# Tuning a nanobody against citrate lyase acyl carrier protein

The target is the citrate lyase acyl carrier protein of Streptococcus pyogenes serotype M1.

Target sequence: MDIKQTAVAGSLESSDLMITVSPNDEQTITITLDSSVEKQFGNHIRQLIHQTLVNLKVTAAKVEAVDKGALDCTIQARTIAAVHRAAGIDQYDWKEIDSWNV

Starting nanobody, numbered sequentially along the chain: EVQLLESGGGEVQPGGSLRLSCAASGFTGSIAFSSWYRQAPGKQREWVSTIHNDGSIIYAESVKGRFTISRDNAKNTLYLQMSSLRAEDTAVYYCATEIESSSPGKTTYRRYWGQGTLVTVKP

All structures and binding outcomes here are computed predictions, so experiments might tell a different story.

## Step 1: Asn53Ser/Ile58Arg

In the binder's CDR2 loop, Asn53 has no lasting contact with the target, while Ile58 rests against target Asn55 and Trp100. Does Asn53Ser/Ile58Arg make a weaker binder?

Yes, it is predicted to be weaker, so the starting sequence remains the working design. Arg58 lies against target Trp100 and hydrogen-bonds to its backbone, and binder Glu98 settles against target His50. However, binder Trp47 loses target Lys57, and binder His52 loses target Val54 and Asn55. Those losses may outweigh the gains.

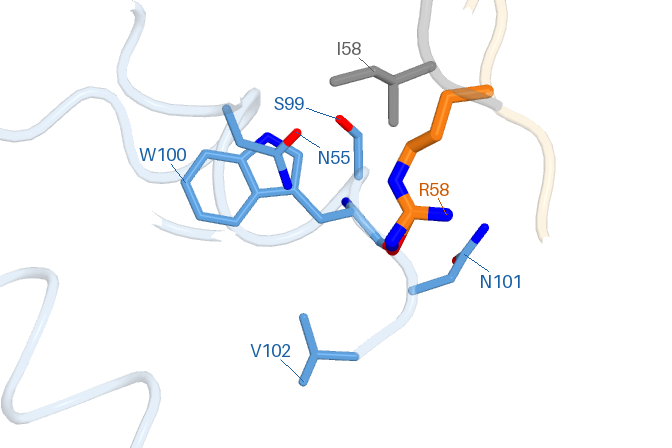
Ile58Arg near target Asn55 and Trp100, with the old side chain in gray, the new one in orange and target residues in blue. Each close-up shows one of several predicted models, with close polar atoms joined by dashes; the text counts only contacts that most of the models share.

## Step 2: Lys106Met/Arg111Met

In the binder's CDR3, Lys106 leans on target Thr30, and Arg111 on target Thr59. Would you expect Lys106Met/Arg111Met to destabilize the complex?

Yes, the complex is predicted to be far less stable, and both swaps are dropped. No reliable binding arrangement emerges. Methionine keeps a long side chain but gives up charge, which may suit these polar surroundings poorly, though neither swap can be blamed individually.

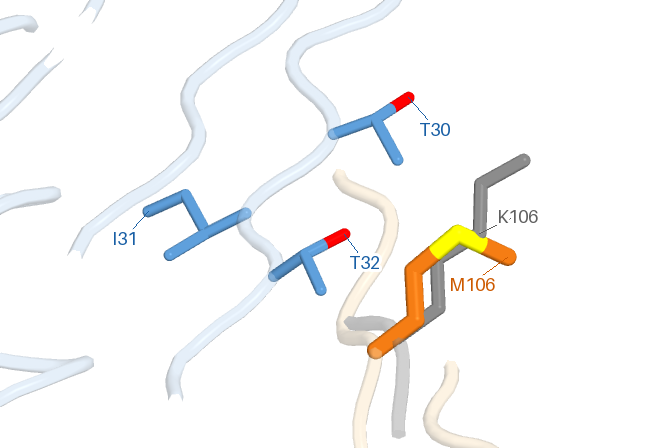
Lys106Met beside target Thr30, Ile31 and Thr32.

## Step 3: Ile58Arg/Ser102Glu

Binder Ile58 touches target Asn55 and Trp100, whereas Ser102 in CDR3 has no consistent partner. Does Ile58Arg/Ser102Glu favor or disfavor binding?

It strongly disfavors predicted binding, so the working design stands. The nanobody cannot be placed with confidence, leaving no contacts to explain the drop. Arg58 has now appeared in two losing pairs, but neither shows its effect alone.

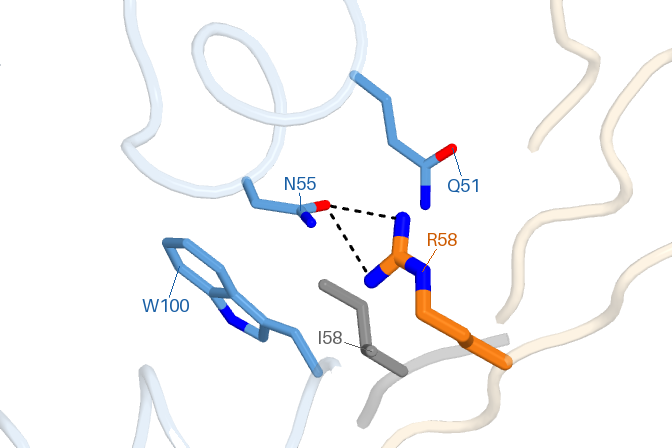
Ile58Arg with target Gln51, Asn55 and Trp100.

## Step 4: Gly105Tyr

Gly105 in CDR3 just brushes Ile31, Thr32 and Leu33 on a target strand. Does Gly105Tyr reduce affinity?

Yes, predicted affinity falls sharply, and glycine stays. The binding position becomes uncertain. A plausible reading is that the loop needs glycine's small size or unusual backbone freedom to run this close to the strand, and tyrosine offers neither.

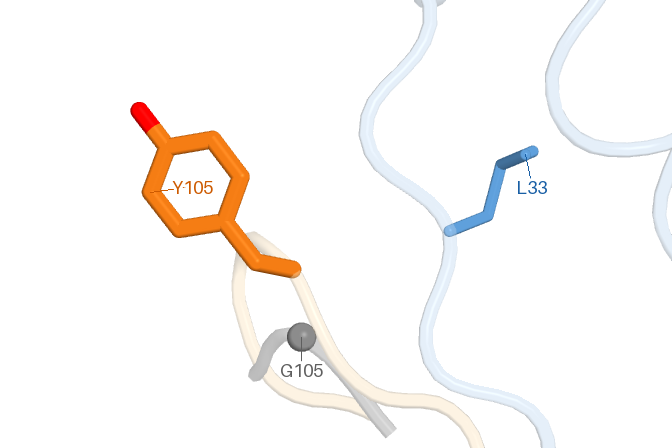
Gly105Tyr next to target Leu33.

## Step 5: Phe33Tyr/Arg111Ile

Phe33 in CDR1 sits against His50 and Val54 on a target helix, and binder Arg111 meets target Thr59. If Phe33Tyr/Arg111Ile were built, would it beat the working design?

Probably not: it is predicted to fall far short and is set aside. There is no dependable pose to inspect. The added hydroxyl could crowd the helix, or losing Arg111 could matter, as it may have in step 2.

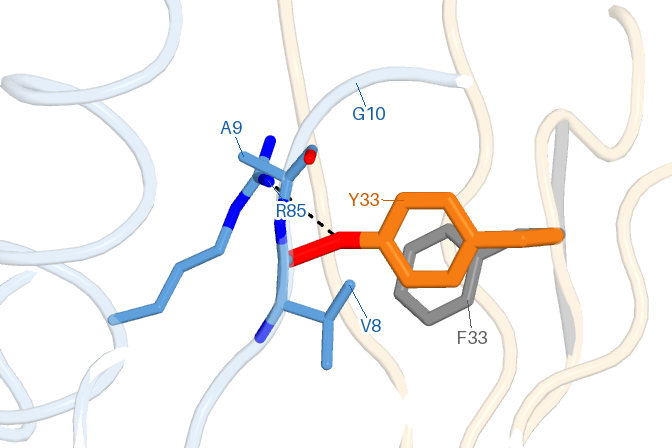
Phe33Tyr with target Val8, Ala9, Gly10 and Arg85, the old binder overlaid on the new pose.

## Step 6: Phe33Ala/His52Tyr

Binder Phe33 covers target His50 and Val54. Nearby, His52 in CDR2 touches target Gln51 and Val54 and hydrogen-bonds to Asn55 on the same helix. Suppose someone swaps in Phe33Ala/His52Tyr: is that an upgrade?

Yes, it is a predicted upgrade, and it becomes the working design. Ala33 only grazes target His50, which binder Glu98 now presses against. Tyr52 lies along target Gln51, Val54 and Asn55, keeps the bond to Asn55 and adds hydrogen bonds to the backbone of Gln51 and Asn55. The longer ring and its hydroxyl seem to engage the helix more fully, perhaps using room that alanine frees.

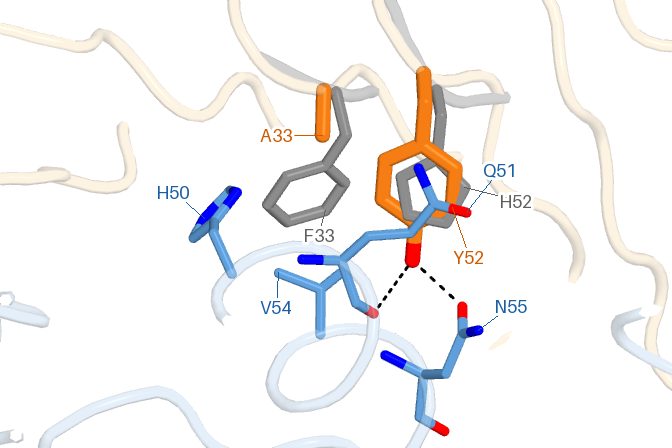
His52Tyr and Phe33Ala against target His50, Gln51, Val54 and Asn55.

## Step 7: Ala33Phe

Binder Ala33 makes only glancing contact with target His50. Might Ala33Phe, which restores the original ring while keeping Tyr52, give a weaker binder?

Yes, a far weaker one in the prediction, so alanine stays. The complex no longer has a well-defined pose. Since Phe33 is tolerated alongside binder His52, the likely trouble is competition for space with the larger Tyr52. Tyrosine's value therefore appears to depend on a small neighbor.

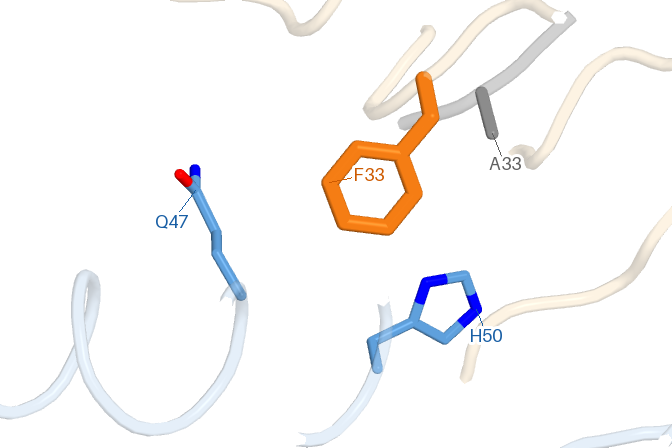
Ala33Phe near target Gln47 and His50.

## Step 8: Thr107Ile/Thr108Asp

In CDR3, Thr107 forms a backbone-to-backbone hydrogen bond with target Ile31, while Thr108 lies across target Thr28 and Thr30. Is Thr107Ile/Thr108Asp likely to destabilize the complex?

Yes, computed stability drops steeply, and the pair is discarded. The binder shifts: Ile107 now pairs with the backbone of target Leu33 and touches target Glu38 and Arg46, while Asp108 bonds to target Thr32. Binder Tyr52 moves from target Gln51 to Gln47 and His50, and binder Trp47 from target Lys57 to Val54. The strand pairing appears to slip by two residues, pulling the rest of the interface out of place.

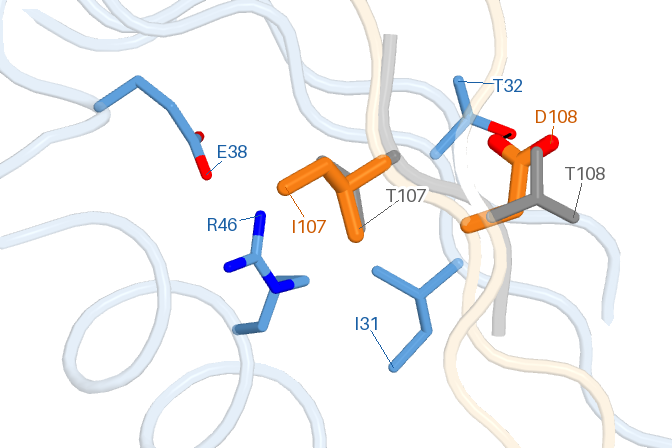
Thr107Ile and Thr108Asp with target Ile31, Thr32, Glu38 and Arg46, the old binder overlaid on the new pose.

## Step 9: Asn53Ser/Ser102Glu

Binder Asn53 now lightly touches target Gln47, and binder Ser102 still has no regular contact. Does Asn53Ser/Ser102Glu work for or against binding?

It slightly favors predicted binding, and both swaps join the working design. Ser53 skims target Gln47 much as asparagine does, and Glu102 finds no lasting partner, so the contacts do not explain this small gain.

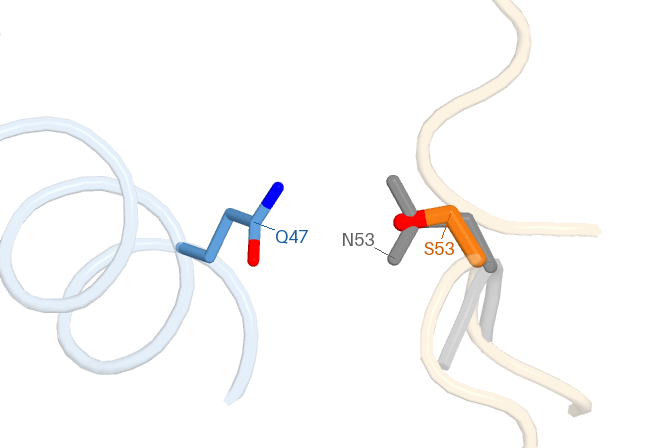
Asn53Ser beside target Gln47.

## Step 10: Ile58Arg

Ile58 in CDR2 still rests on target Asn55 and Trp100. Does Ile58Arg, made on its own, lower affinity?

No, predicted affinity rises, and Arg58 is carried forward. It keeps both contacts, hydrogen-bonds to target Asn55 and forms a salt bridge with target Glu96. These gains apparently outweigh the nearby positive charge of target Lys57 and the loss of binder Tyr52's packing against target Asn55.

The same swap belongs to losing pairs in steps 1 and 3, yet both of its partners from those steps are present here. The Ala33/Tyr52 background may be what lets arginine reach target Glu96, a contact absent in step 1.

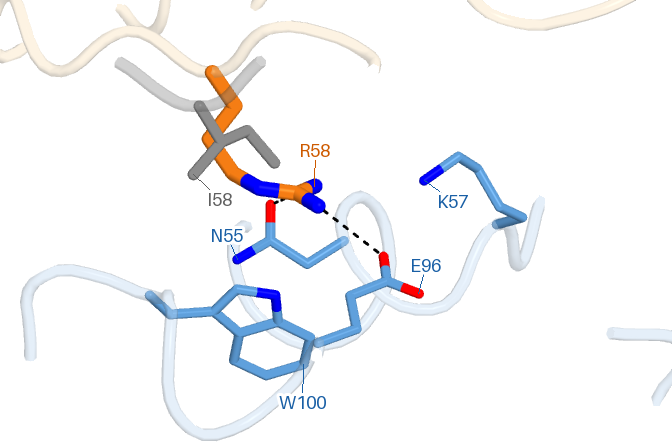
Ile58Arg among target Asn55, Lys57, Glu96 and Trp100.

## Step 11: Arg58Ser/Thr108Arg

Binder Arg58 engages target Asn55, Glu96 and Trp100, and binder Thr108 sits on target Thr28 and Thr30. Assuming Arg58Ser/Thr108Arg were made, would it outdo the working design?

Probably not, as its predicted binding is much poorer, and neither swap is kept. Ser58 scarcely reaches target Asn55. Arg108 retains both threonine contacts, it and binder Arg110 form salt bridges with target Glu26, and binder Arg111 meets target Thr59. Losing Arg58's network is a likely cost, although arginine may also suit position 108 less well than threonine.

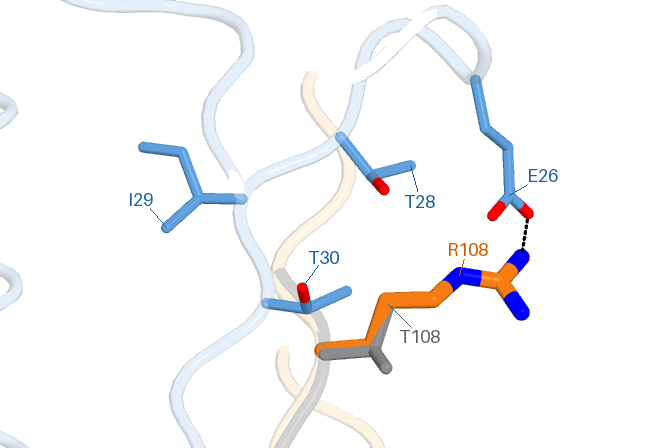
Thr108Arg with target Glu26, Thr28, Ile29 and Thr30.

## Step 12: Thr108Asp/Arg110Asn

Binder Thr108 contacts target Thr28 and Thr30, and Arg110, further along CDR3, also leans on that Thr28. Would swapping in Thr108Asp/Arg110Asn be an upgrade?

No, it is a large predicted downgrade, and the working design is unchanged. Asp108 hydrogen-bonds to target Thr30, while Asn110 and the backbone of binder Tyr109 bond to target Thr28, but the packing at both swapped positions disappears. Aspartate and asparagine are poor strand formers, and the pair makes the loop more negative near target Glu26. Either effect could outweigh the new bonds.

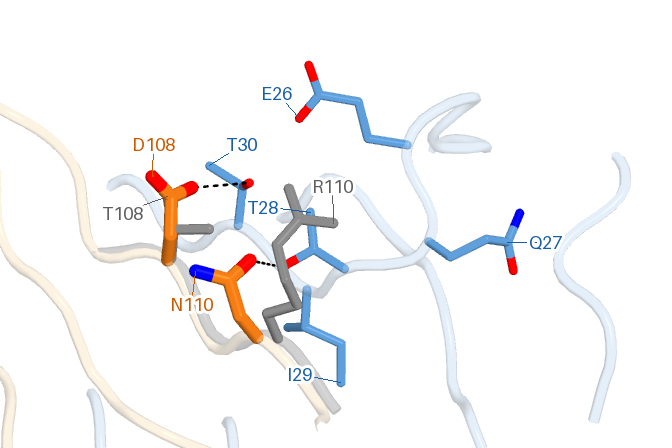
Thr108Asp and Arg110Asn along target Glu26 through Thr30.

## Step 13: Tyr109Trp

Tyr109 in CDR3 pairs its backbone with target Ile29 and sets its ring against target Ile29, Ile31 and His50. Does Tyr109Trp leave the nanobody a weaker binder?

No, it is predicted to be about equivalent, so tyrosine stays. Trp109 preserves the backbone bond and the same packing partners, and binder Arg111 picks up target Thr59. This patch between strand and helix seems to accept either aromatic ring, with no clear reward for extra bulk.

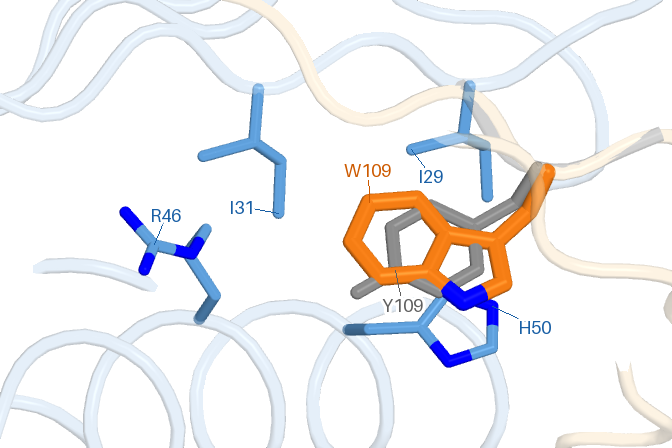
Tyr109Trp among target Ile29, Ile31, Arg46 and His50.

## Step 14: Lys106Ser/Thr107Lys

Binder Lys106 lies against target Thr30, and binder Thr107 pairs with the backbone of target Ile31. Should we expect Lys106Ser/Thr107Lys to destabilize the complex?

Yes, the modeled complex is less stable, and the swaps are dropped. Ser106 hydrogen-bonds to target Thr32 and the Ile31 backbone, while Lys107 keeps the pairing and touches target Arg46. Binder Gly105 gains a backbone bond to target Leu33, and binder Arg110 a salt bridge to target Glu26.

Target Thr30, however, loses its packing with binder positions 106 and 108, leaving a new hydrogen bond from Thr108 in its place. That loss, or setting lysine beside a positive arginine, may account for the result.

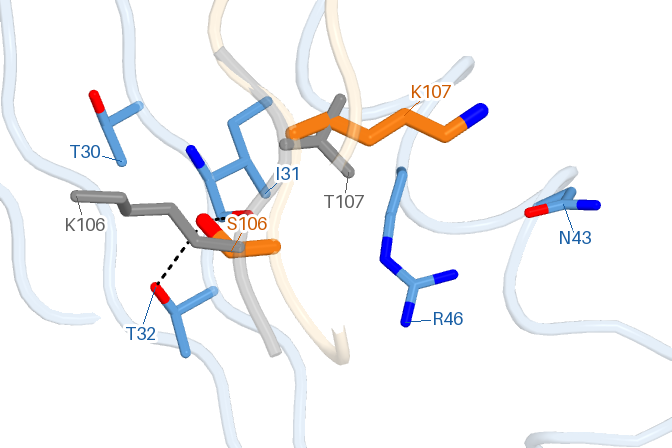
Thr107Lys and Lys106Ser with target Thr30, Ile31, Thr32 and Arg46.

## Step 15: Asp54Gln/Ser56Gln

In CDR2, Asp54 hydrogen-bonds to target Gln51, which binder Ser56 only just reaches. Does Asp54Gln/Ser56Gln favor or disfavor binding?

It does neither to any clear degree in the prediction, so the working design holds. Gln54 bonds to target Gln47 and Gln51 and rests against the former, Gln56 also bonds to target Gln51, and binder Arg110 gains a salt bridge with target Glu26. The cost of ordering flexible side chains and stripping away their water may cancel these gains.

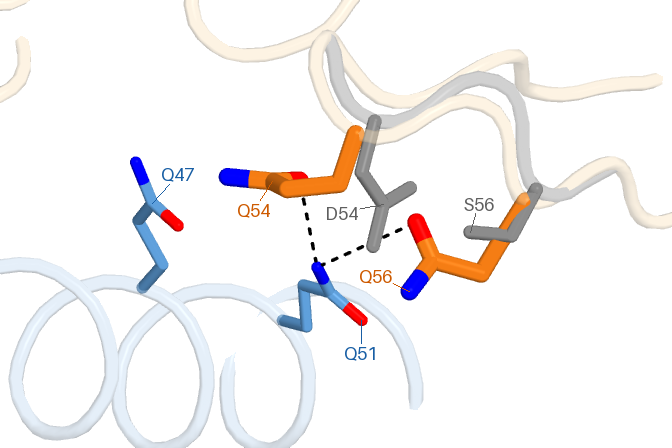
Asp54Gln and Ser56Gln facing target Gln47 and Gln51.

## What this target wants from a binder

The best design overall comes from step 10. It carries Phe33Ala/His52Tyr/Asn53Ser/Ile58Arg/Ser102Glu and is predicted to bind far better than the start, with a confidently modeled interface.

Final sequence: EVQLLESGGGEVQPGGSLRLSCAASGFTGSIAASSWYRQAPGKQREWVSTIYSDGSIRYAESVKGRFTISRDNAKNTLYLQMSSLRAEDTAVYYCATEIESESPGKTTYRRYWGQGTLVTVKP

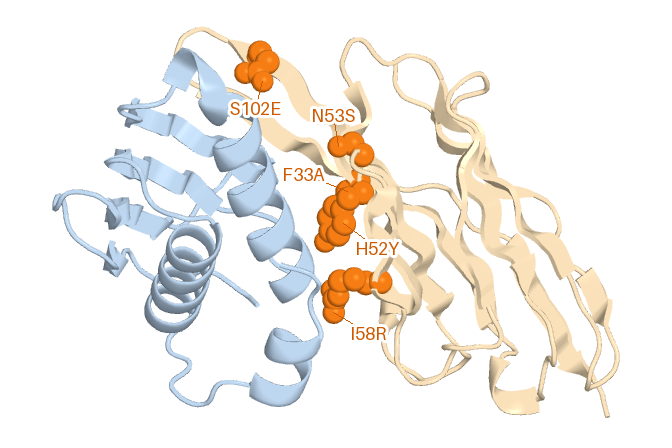
The final complex, with the target in pale blue, the binder in pale orange and side chains that differ from the start as orange spheres.

Along the target helix, the predictions favor tyrosine at binder position 52, contacting target Gln51, Val54 and Asn55, together with a small residue at binder position 33. In that setting they favor arginine at 58, long enough to touch target Asn55 and Trp100 while pairing with Glu96. Around these, binder Asp54 bonds to target Gln51, binder Glu98 bonds to target His50, and framework Trp47 rests on target Lys57.

Along the target strand, they favor a CDR3 whose backbone at positions 107 and 109 pairs with target Ile31 and Ile29. The preferred loop has glycine at 105, tyrosine or tryptophan at 109, and Lys106, Thr108 and Arg110 covering target Thr28 and Thr30.

The predictions argue against a bulky ring at binder position 105, or at 33 alongside Tyr52. Variants that introduce Asp108 or remove Arg58 or Arg111 also fare badly, although those swaps come only in pairs. Extra hydrogen bonds do not reliably improve predicted binding, especially when they come at the expense of close packing.